Target, a JAB domain-containing protein from Cellvibrionaceae: MLEVIAKLPTEGILLIEEQAISIIESFKQDTPSATESAGVLIGEYRESQHIRIVDATKPCKYDRSTRFSFDRRSPQHQKSVLSAWRSSGNTQTWIGEWHTHPEDHPTPSSKDIYEWKKALPNRPMIMLIQGRKTRWIGISLKPEIICITDYLN

Starting design, a 70-residue minibinder: MRLKSEFGITFYYDAEDFSELIKEFDEEALEIIYNIVLVTLELNKGDKEAMKELEEMRKLVIEQLKEVSQ

Predicted structure:
């Protein structure tokens, strides 16, 4: 599984490291009964315009899912972000979210857009939707949600 | 209710659901969220809106911890 390197609309570089991609890909909805998975992305802003994603949290106890929805209820997601923030010397933070779609080539639904606009903070945040074959990646630069298209690898 | 934090701990819980949400948690999960609320309070000193919200959350978690420990 390869890291993702892309150019951001801000002209900075997005790097999603292999370990984060590997976690997310392990939750693909590969079977008819597979439920939606989700978590948060952990990483850091570098030199004001770059984004480096180093980790993704996993579905865990108290999270609730169906084939088409995920409710991130567990305090473990927040605990993981806090641990990364402390262990990194206060540079790694909640920097995005990920979830899965059951289709091969995902695009965000109107519910995805609504939830992002409601829940994401007013700073650059990465959204990743993992389909069965490809993924959709975007950035929230409020009020805009912008699809990432300029991949370098 | 929305948690307000710096960089590493901003998460969004639906405000009308927080007290109902924590009723589902066992003691271990309640201790986790309690610690998160305490650290978030410390990180948001000086933000009166955040402090008010977080203190209310702290009280709710304490009440629920008492319920599950009996």
């Amino acid at each position: 599984m390869l890291e993702v390197i892309a150019k951001l609309p801000t002209e900075g570089i997005l790097l999603i490291e292999e370990q984060a991609i590997s976690i997310i890909e392990s939750f693909k909805q590969d079977t008819p009964s597979a439920t939606e998975s989700a978590g948060v992305l952990i990483g850091e802003y570098r030199e004001s315009q770059h984004i480096r994603i180093v980790d993704a949290t996993k579905p865990c106890k108290y999270d609730r899912s169906t084939r088409f929805s995920f409710d991130r209820r567990s305090p473990q997601h927040q605990k993981s972000v806090l641990s990364a923030w402390r262990s990194s010397g206060n540079t790694q933070t909640w920097i995005g979210e990920w979830h899965t779609h059951p289709e091969d080539h995902p695009t965000p639904s109107s519910k995805d857009i609504y939830e992002w606009k409601k829940a994401l903070p007013n700073r650059p945040m990465i959204m990743l939707i993992q389909g069965r074959k490809t993924r959709w990646i975007g950035i929230s630069l409020k009020p805009e949600i912008i699809c990432i298209t300029d991949y370098l690898n | 209710m929305r948690l307000k934090s710096e960089f590493g701990i901003t998460f969004y819980y639906d405000a009308e659901d927080f007290s109902e949400l924590i009723k589902e948690f066992d003691e271990e999960a309640l201790e986790i969220i309690y610690n998160i609320v305490l650290v978030t309070l410390e990180l948001n000193k000086g933000d009166k809106e955040a402090m008010k919200e977080l203190e209310e959350m702290r009280k709710l978690v304490i009440e629920q911890l008492k319920e599950v420990s009996q």

The site on the target combined a helical face, running from P75 to R86, with neighboring strand residues such as T93 and W94. Along one side lay Y62 and the basic residues K61, R64 and R73. The starting binder laid its second helix against the helical face and reached the surrounding surface with its first helix and two loops.

All structures and effects on binding described here came from computational prediction, not from experiments. Each round was compared with the reference, the best design up to that point. Changes always refer to the binder, and residues numbered above 60 belong to the target.

Round 1 tested F7Y+E24Q, which was disfavored by the calculation. In the binder's first helix, E24 had formed salt bridges with target R64 and R73, whereas the neutral Q24 only grazed Y62. Loop residue 7 moved from T93 to W85, and binder I36 lost touch with K79. Removing an acid from between two arginines was a plausible cost, although the tyrosine may have contributed.

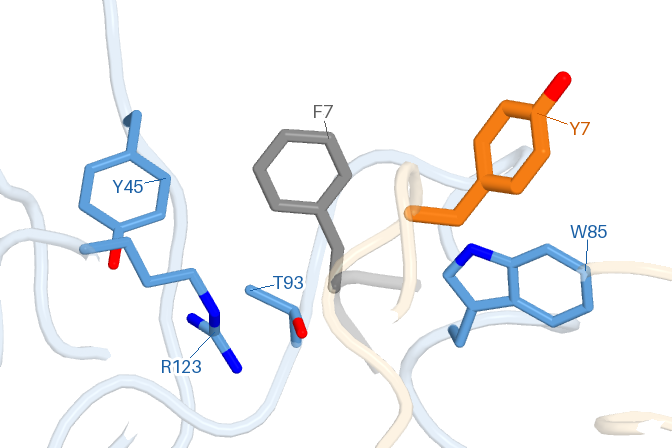
F7Y near target W85 and T93, with the old side chain gray, the new one orange and target residues blue. Here and below, any dashes link polar atoms that lie close in one sampled model; the description keeps to bonds found in a majority of the models.

In round 2, F11A+I32K was predicted to be severely damaging. Loop residue F11 had rested on target Q78, and I32, in the second helix, on P75 and K79. The model could not place the variant reliably. Alanine removes a ring's worth of packing surface and lysine brings positive charge toward K79, so either could have been responsible.

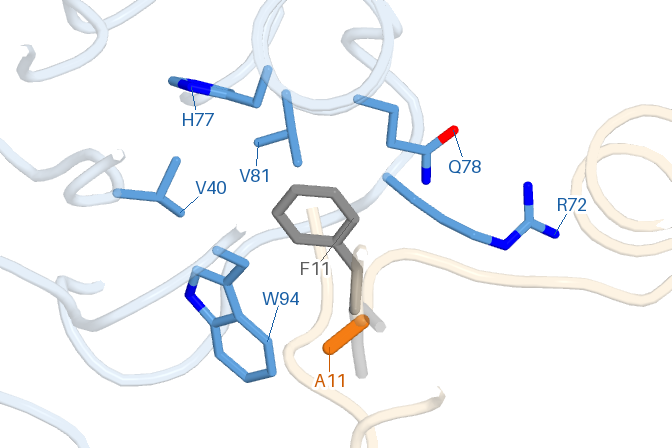
F11A with target R72, Q78, V81 and W94.

Round 3 introduced S5D+Y12K+D17E, and predicted affinity rose sharply. The binder shifted on the target. S5 had made no consistent contact, but D5 lay against W94 and made a backbone hydrogen bond with R123. Its neighbor E6 gained hydrogen bonds to T93 and paired backbone to backbone with W94. K12 gave up the tyrosine's packing on A119 and lightly brushed D71 and K118, while position 17 stayed out of the interface. Binder T10 left W94, and I36 left K79.

Better seating of the binder's N-terminal loop along the target strand may explain the gain, though no single change could be credited. All three were carried forward in the new reference, where F7 sat against V81, L82 and W85.

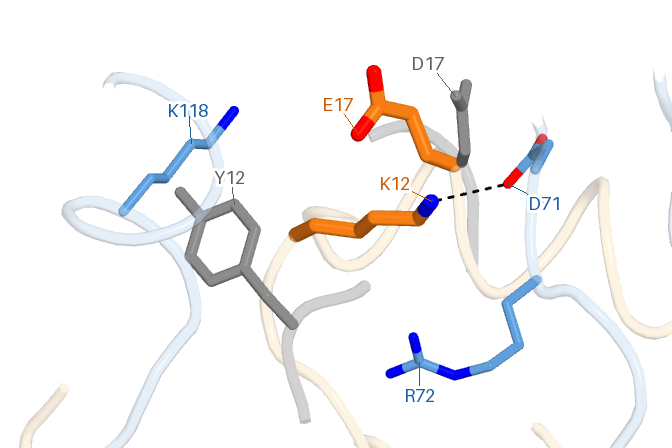
Y12K and D17E with target D71, R72 and K118, the old binder superimposed on the new pose.

With F7W+L21E in round 4, the design was much less likely to bind, by the model. The larger W7 kept only W85 of the three partners F7 had, and the loop lost both D5's packing and E6's backbone pairing with W94. In the first helix, E21 traded leucine's packing on R73 for a backbone hydrogen bond, with no salt bridge. Tryptophan may have fitted the hydrophobic patch too poorly to keep the loop seated.

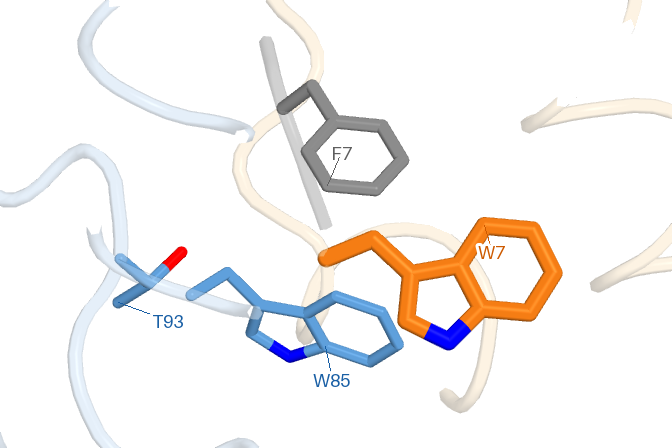
F7W beside target W85 and T93, with the old binder overlaid on the new pose.

Round 5 tried A29S+N35E, which was predicted to be tolerated, leaving the design about level with the reference. Both changes lay in the second helix. S29 touched P75 where alanine had touched Y62. N35 had barely reached L82 and R86, whereas E35 packed on the former and formed a salt bridge with the latter. Binder F11 also gained contacts, while D5 lost W94. The new salt bridge came with no net benefit, perhaps because exposed charges already interact well with water, and the changes were not kept.

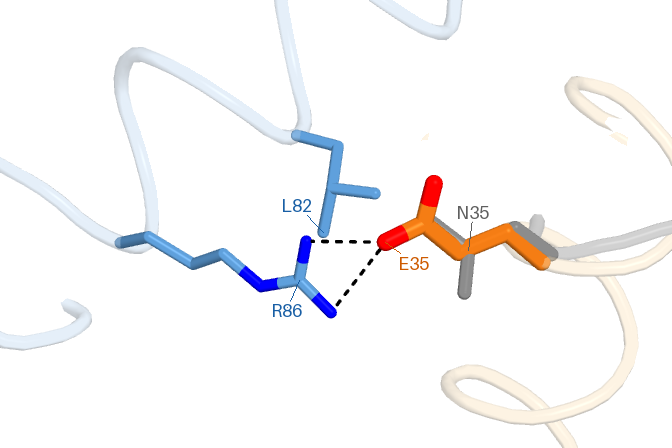
N35E next to target L82 and R86.

The calculation strongly disfavored F7I+L43H in round 6. No dependable complex emerged to show the new contacts. F7 and L43, the latter in the second helix, had both packed on target W85. Replacing one with a branched aliphatic side chain and the other with a polar ring may have undone the hydrophobic fit there.

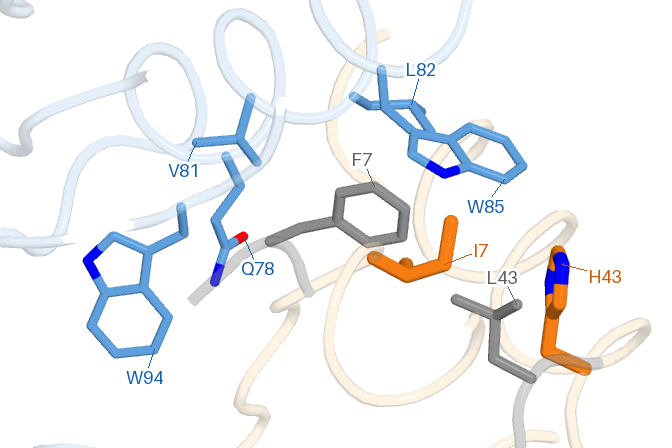
F7I and L43H around target V81, L82 and W85.

Round 7 combined D26F+L43M and was predicted to be very harmful. The binding pose became uncertain. D26, in the loop between the binder's first two helices, had made a salt bridge with K61 and a backbone hydrogen bond with Y62. Phenylalanine cannot supply that charge, and the more flexible methionine may have been a poorer partner than leucine for W85.

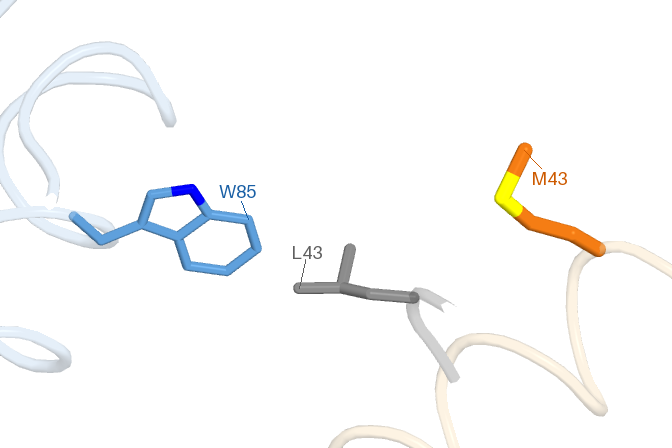
L43M beside target W85, with the variant superimposed on the earlier design's pose.

Predicted affinity fell steeply with E24A+L43W in round 8. Again the model settled on no trustworthy arrangement. Alanine removed the acid that had bridged R64 and R73, echoing round 1, while tryptophan put a much bulkier group where leucine had met W85. The two effects could not be separated.

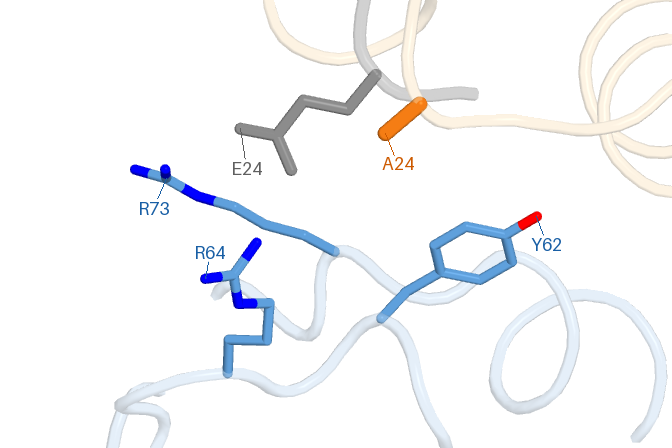
E24A with target Y62, R64 and R73.

In round 9, L21I+F25L+A29L was heavily disfavored by the calculation. I21 still packed on R73. Loop residue F25 had covered both Y62 and P75, but L25 reached only P75, and the enlarged L29 spread across Y62, P75 and Q76. The binder lost hydrogen bonds from D26 to Y62 and from Y13 to D71, along with I36's contact with L82. Apparently, extra bulk at 29 did not substitute for an aromatic ring at 25.

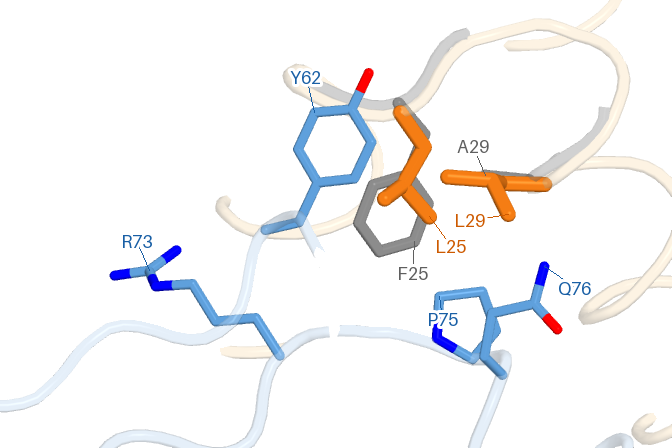
A29L and F25L against target Y62, R73, P75 and Q76.

Round 10 brought F25W+I36V, which was predicted to be advantageous. W25 packed on Y62 and P75 just as phenylalanine had. In the second helix, the smaller V36 kept Q78 but no longer reached L82. The contacts alone did not explain the gain, though a broader ring may cover tyrosine and proline more fully. Both changes were carried forward. In this new reference, binder K12 formed salt bridges with target D71 and E115.

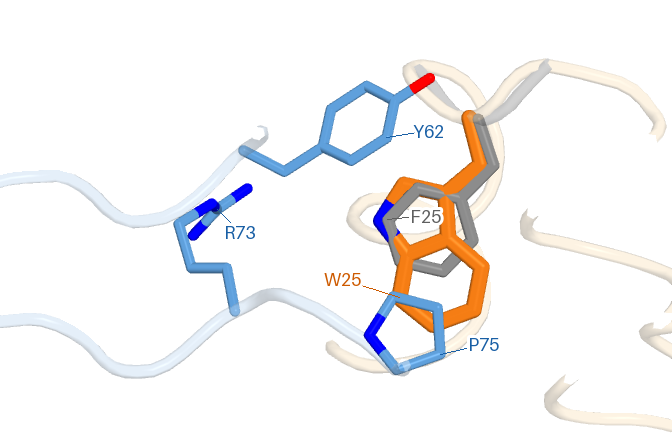
F25W with target Y62, R73 and P75.

F7G+W25F+I32L, in round 11, made the design far less likely to bind, by the model. Its placement was too uncertain to read new contacts. Glycine removed the ring that had lain on V81, L82 and W85 and would also loosen the loop. That seemed the most drastic change, but the packing of residue 25 on Y62 and P75, and of residue 32 on P75 and K79, may also have suffered.

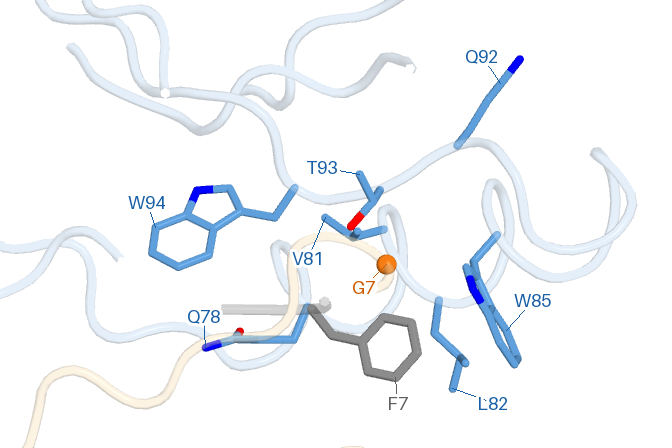
F7G near target V81, L82 and W85, with the variant overlaid on the earlier design's pose.

Round 12 tested G8Y+K12E, and predicted affinity dropped substantially. G8 had made a backbone hydrogen bond with Q78, whereas Y8 only skimmed W94 and R123. E12 rested on A119, having lost lysine's salt bridges with D71 and E115, two acids likely to repel it. Binder I9 picked up Q78 and V81, but D5 lost W94 and E6 lost a hydrogen bond to T93.

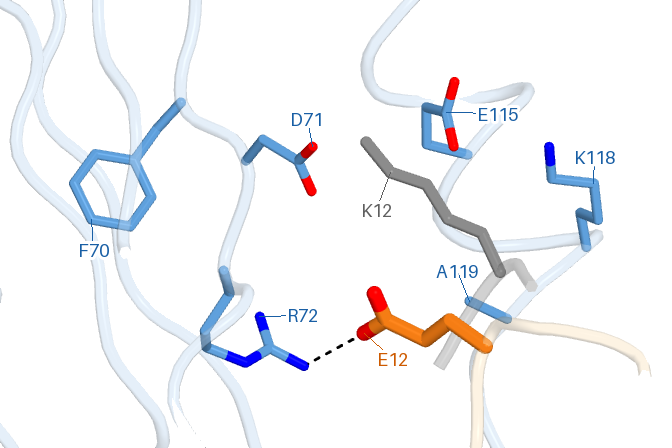
K12E among target D71, E115, K118 and A119.

For round 13, F11Y+K12E+I32T was predicted to be highly damaging. The pose moved. Y11 hydrogen-bonded to the backbone of Q78 in place of phenylalanine's packing, E12 swapped D71 and E115 for a salt bridge with K118, and T32 kept P75 but lost K79. D5 left W94 and R123, and E6 lost its backbone bond to T93. The new polar contacts seemed a poor exchange for the loop's previous seating.

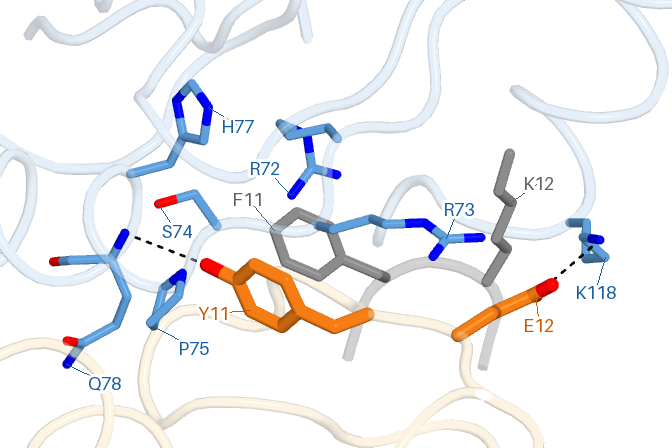
F11Y and K12E with target R72, Q78 and K118.

Round 14, E6D+F11G+K12E, was also strongly disfavored by the calculation. The shorter D6 packed on W94 and formed a salt bridge with R123, but lacked E6's hydrogen bonds to T93 and W94. G11 lost Q78 and barely met A119, while E12 lost its salt bridges and barely met K118. The contacts of D5 and the bond from Y13 to D71 disappeared too. All three variants carrying K12E had fared badly, consistent with a preference for positive charge there, though it was never changed alone.

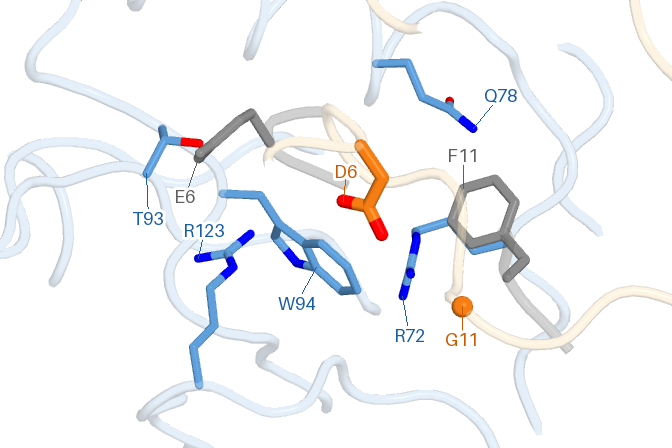
E6D and F11G near target Q78, T93, W94 and R123.

In round 15, D5N+F11P+L60A lowered predicted affinity by a wide margin. N5 retained the backbone bond with R123 but not the packing on W94. P11 left Q78 and made only glancing contact with W94, K118 and A119. Position 60, in the third helix, touched the target in neither design. Proline's constrained backbone and the missing aromatic ring may have disturbed the loop, though losing L60 could have affected the binder's own fold.

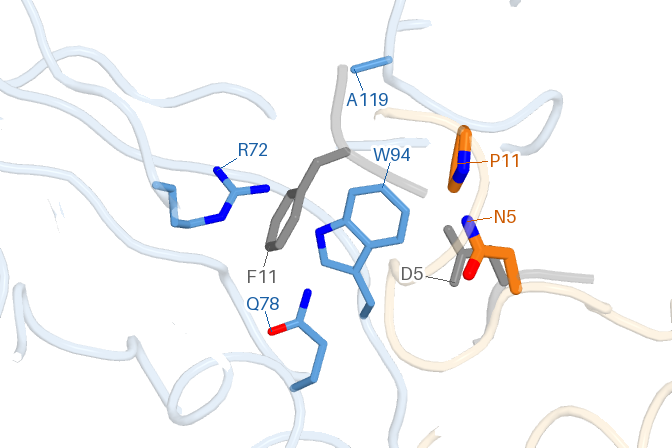
D5N and F11P with target R72, Q78, W94 and A119.

The changes in round 16 were F7E+L43F, predicted to be very harmful. F43 still packed on W85, but E7 abandoned V81, L82 and W85 and hardly touched T93. The binder shifted, with I9 moving onto W85, D5 losing its contacts and E6 losing its backbone bond to T93. A carboxylate is costly to bury against hydrophobic side chains, which could explain the rearrangement.

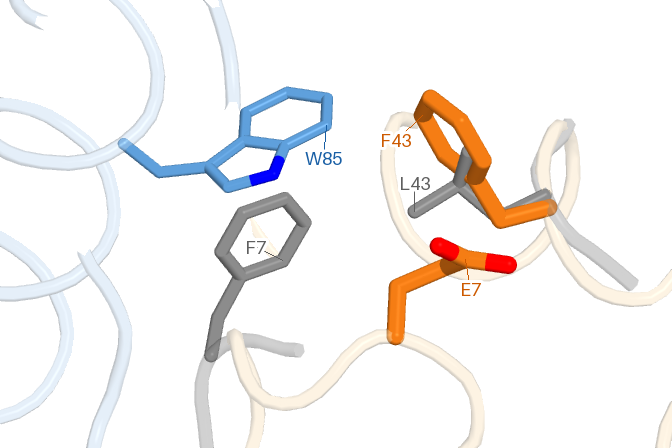
F7E and L43F around target W85, with the old binder superimposed on the new pose.

Round 17 paired D5Q+W25F and left the design much less likely to bind, by the model. F25 preserved the contacts with Y62 and P75, but Q5 made no steady contact in place of those with W94 and R123. E6 gained a salt bridge with R123 while losing its backbone pairing with W94 and a hydrogen bond to T93, and G8 lost its bond to Q78. The visible losses pointed toward position 5, although the smaller ring at 25 may have added to them.

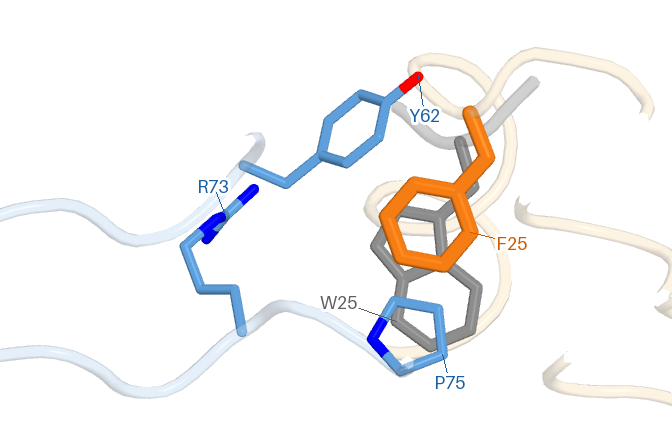
W25F beside target Y62, R73 and P75.

R2F+F11I+L43I was predicted to be severely damaging in round 18. Position 2 made no stable target contact before or after, and I43 still met W85 as leucine had. I11, however, lost the packing on Q78 and found no replacement. This suggested that hydrophobicity alone was not enough at position 11, and that the reach and shape of phenylalanine mattered.

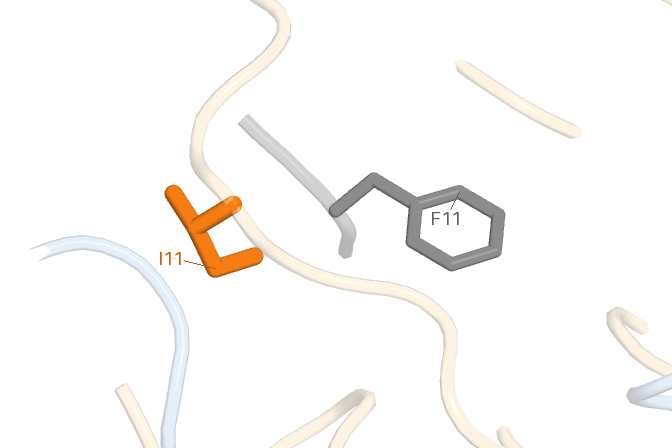
F11I, with the old binder overlaid on the new pose and no target residue near enough to be drawn.

Round 19 tested D5S+E6D+I9T, and predicted affinity fell sharply. S5 let go of W94 and R123. D6 packed on W94 and P121 and formed a salt bridge with R123, again at the expense of E6's hydrogen bonds to T93 and W94. T9 lay against R72, where isoleucine had only grazed Q78. Binder T10 gained a hydrogen bond to Q78, but G8 and F11 both lost that residue, and V39 lost W85. As in round 14, a salt bridge to R123 did not appear to make up for the lost strand pairing.

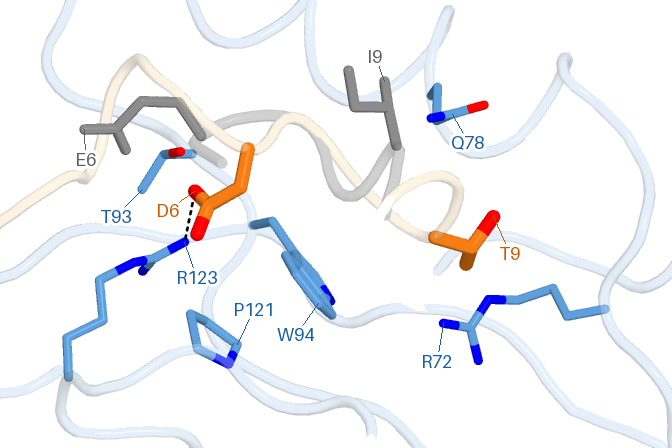
E6D and I9T with target R72, T93, W94 and R123.

The best design overall was the reference from round 10, carrying S5D+Y12K+D17E+F25W+I36V. It was predicted to bind far better than the starting design, and its interface was modelled with confidence.

Final design: MRLKDEFGITFKYDAEEFSELIKEWDEEALEIIYNVVLVTLELNKGDKEAMKELEEMRKLVIEQLKEVSQ

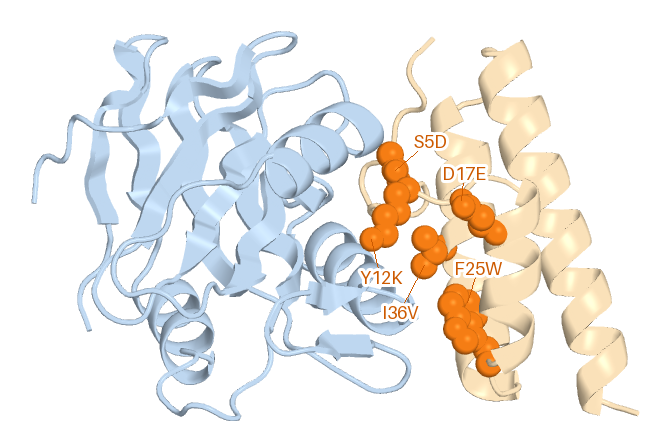
The whole final complex, with the target pale blue, the binder pale orange and side chains that differ from the start as orange spheres.

Because changes always came in groups, the preferences at individual positions remain inferences. The predictions favored an N-terminal loop seated along the target strand, with aspartate at 5 by W94 and R123, glutamate at 6 bonded to T93 and W94, and glycine at 8 bonded to Q78. They favored phenylalanine at both 7 and 11, the first on V81, L82 and W85 and the second on Q78. Across the middle of the site they favored a broad aromatic at 25 over Y62 and P75, with aliphatic side chains elsewhere: L21 on R73, and A29, I32, I33, V36, V39 and L43 along the helical face from P75 to W85.

The favored charges complemented the target's, with lysine at 12 for D71 and E115, glutamate at 24 for R64 and R73, and aspartate at 26 for K61. On this computed evidence, a binder for this target should avoid neutralizing or reversing those charges, replacing F7, F11 or L43 even with similar residues, and trading the loop's hydrogen bonds to T93 and W94 for a new salt bridge.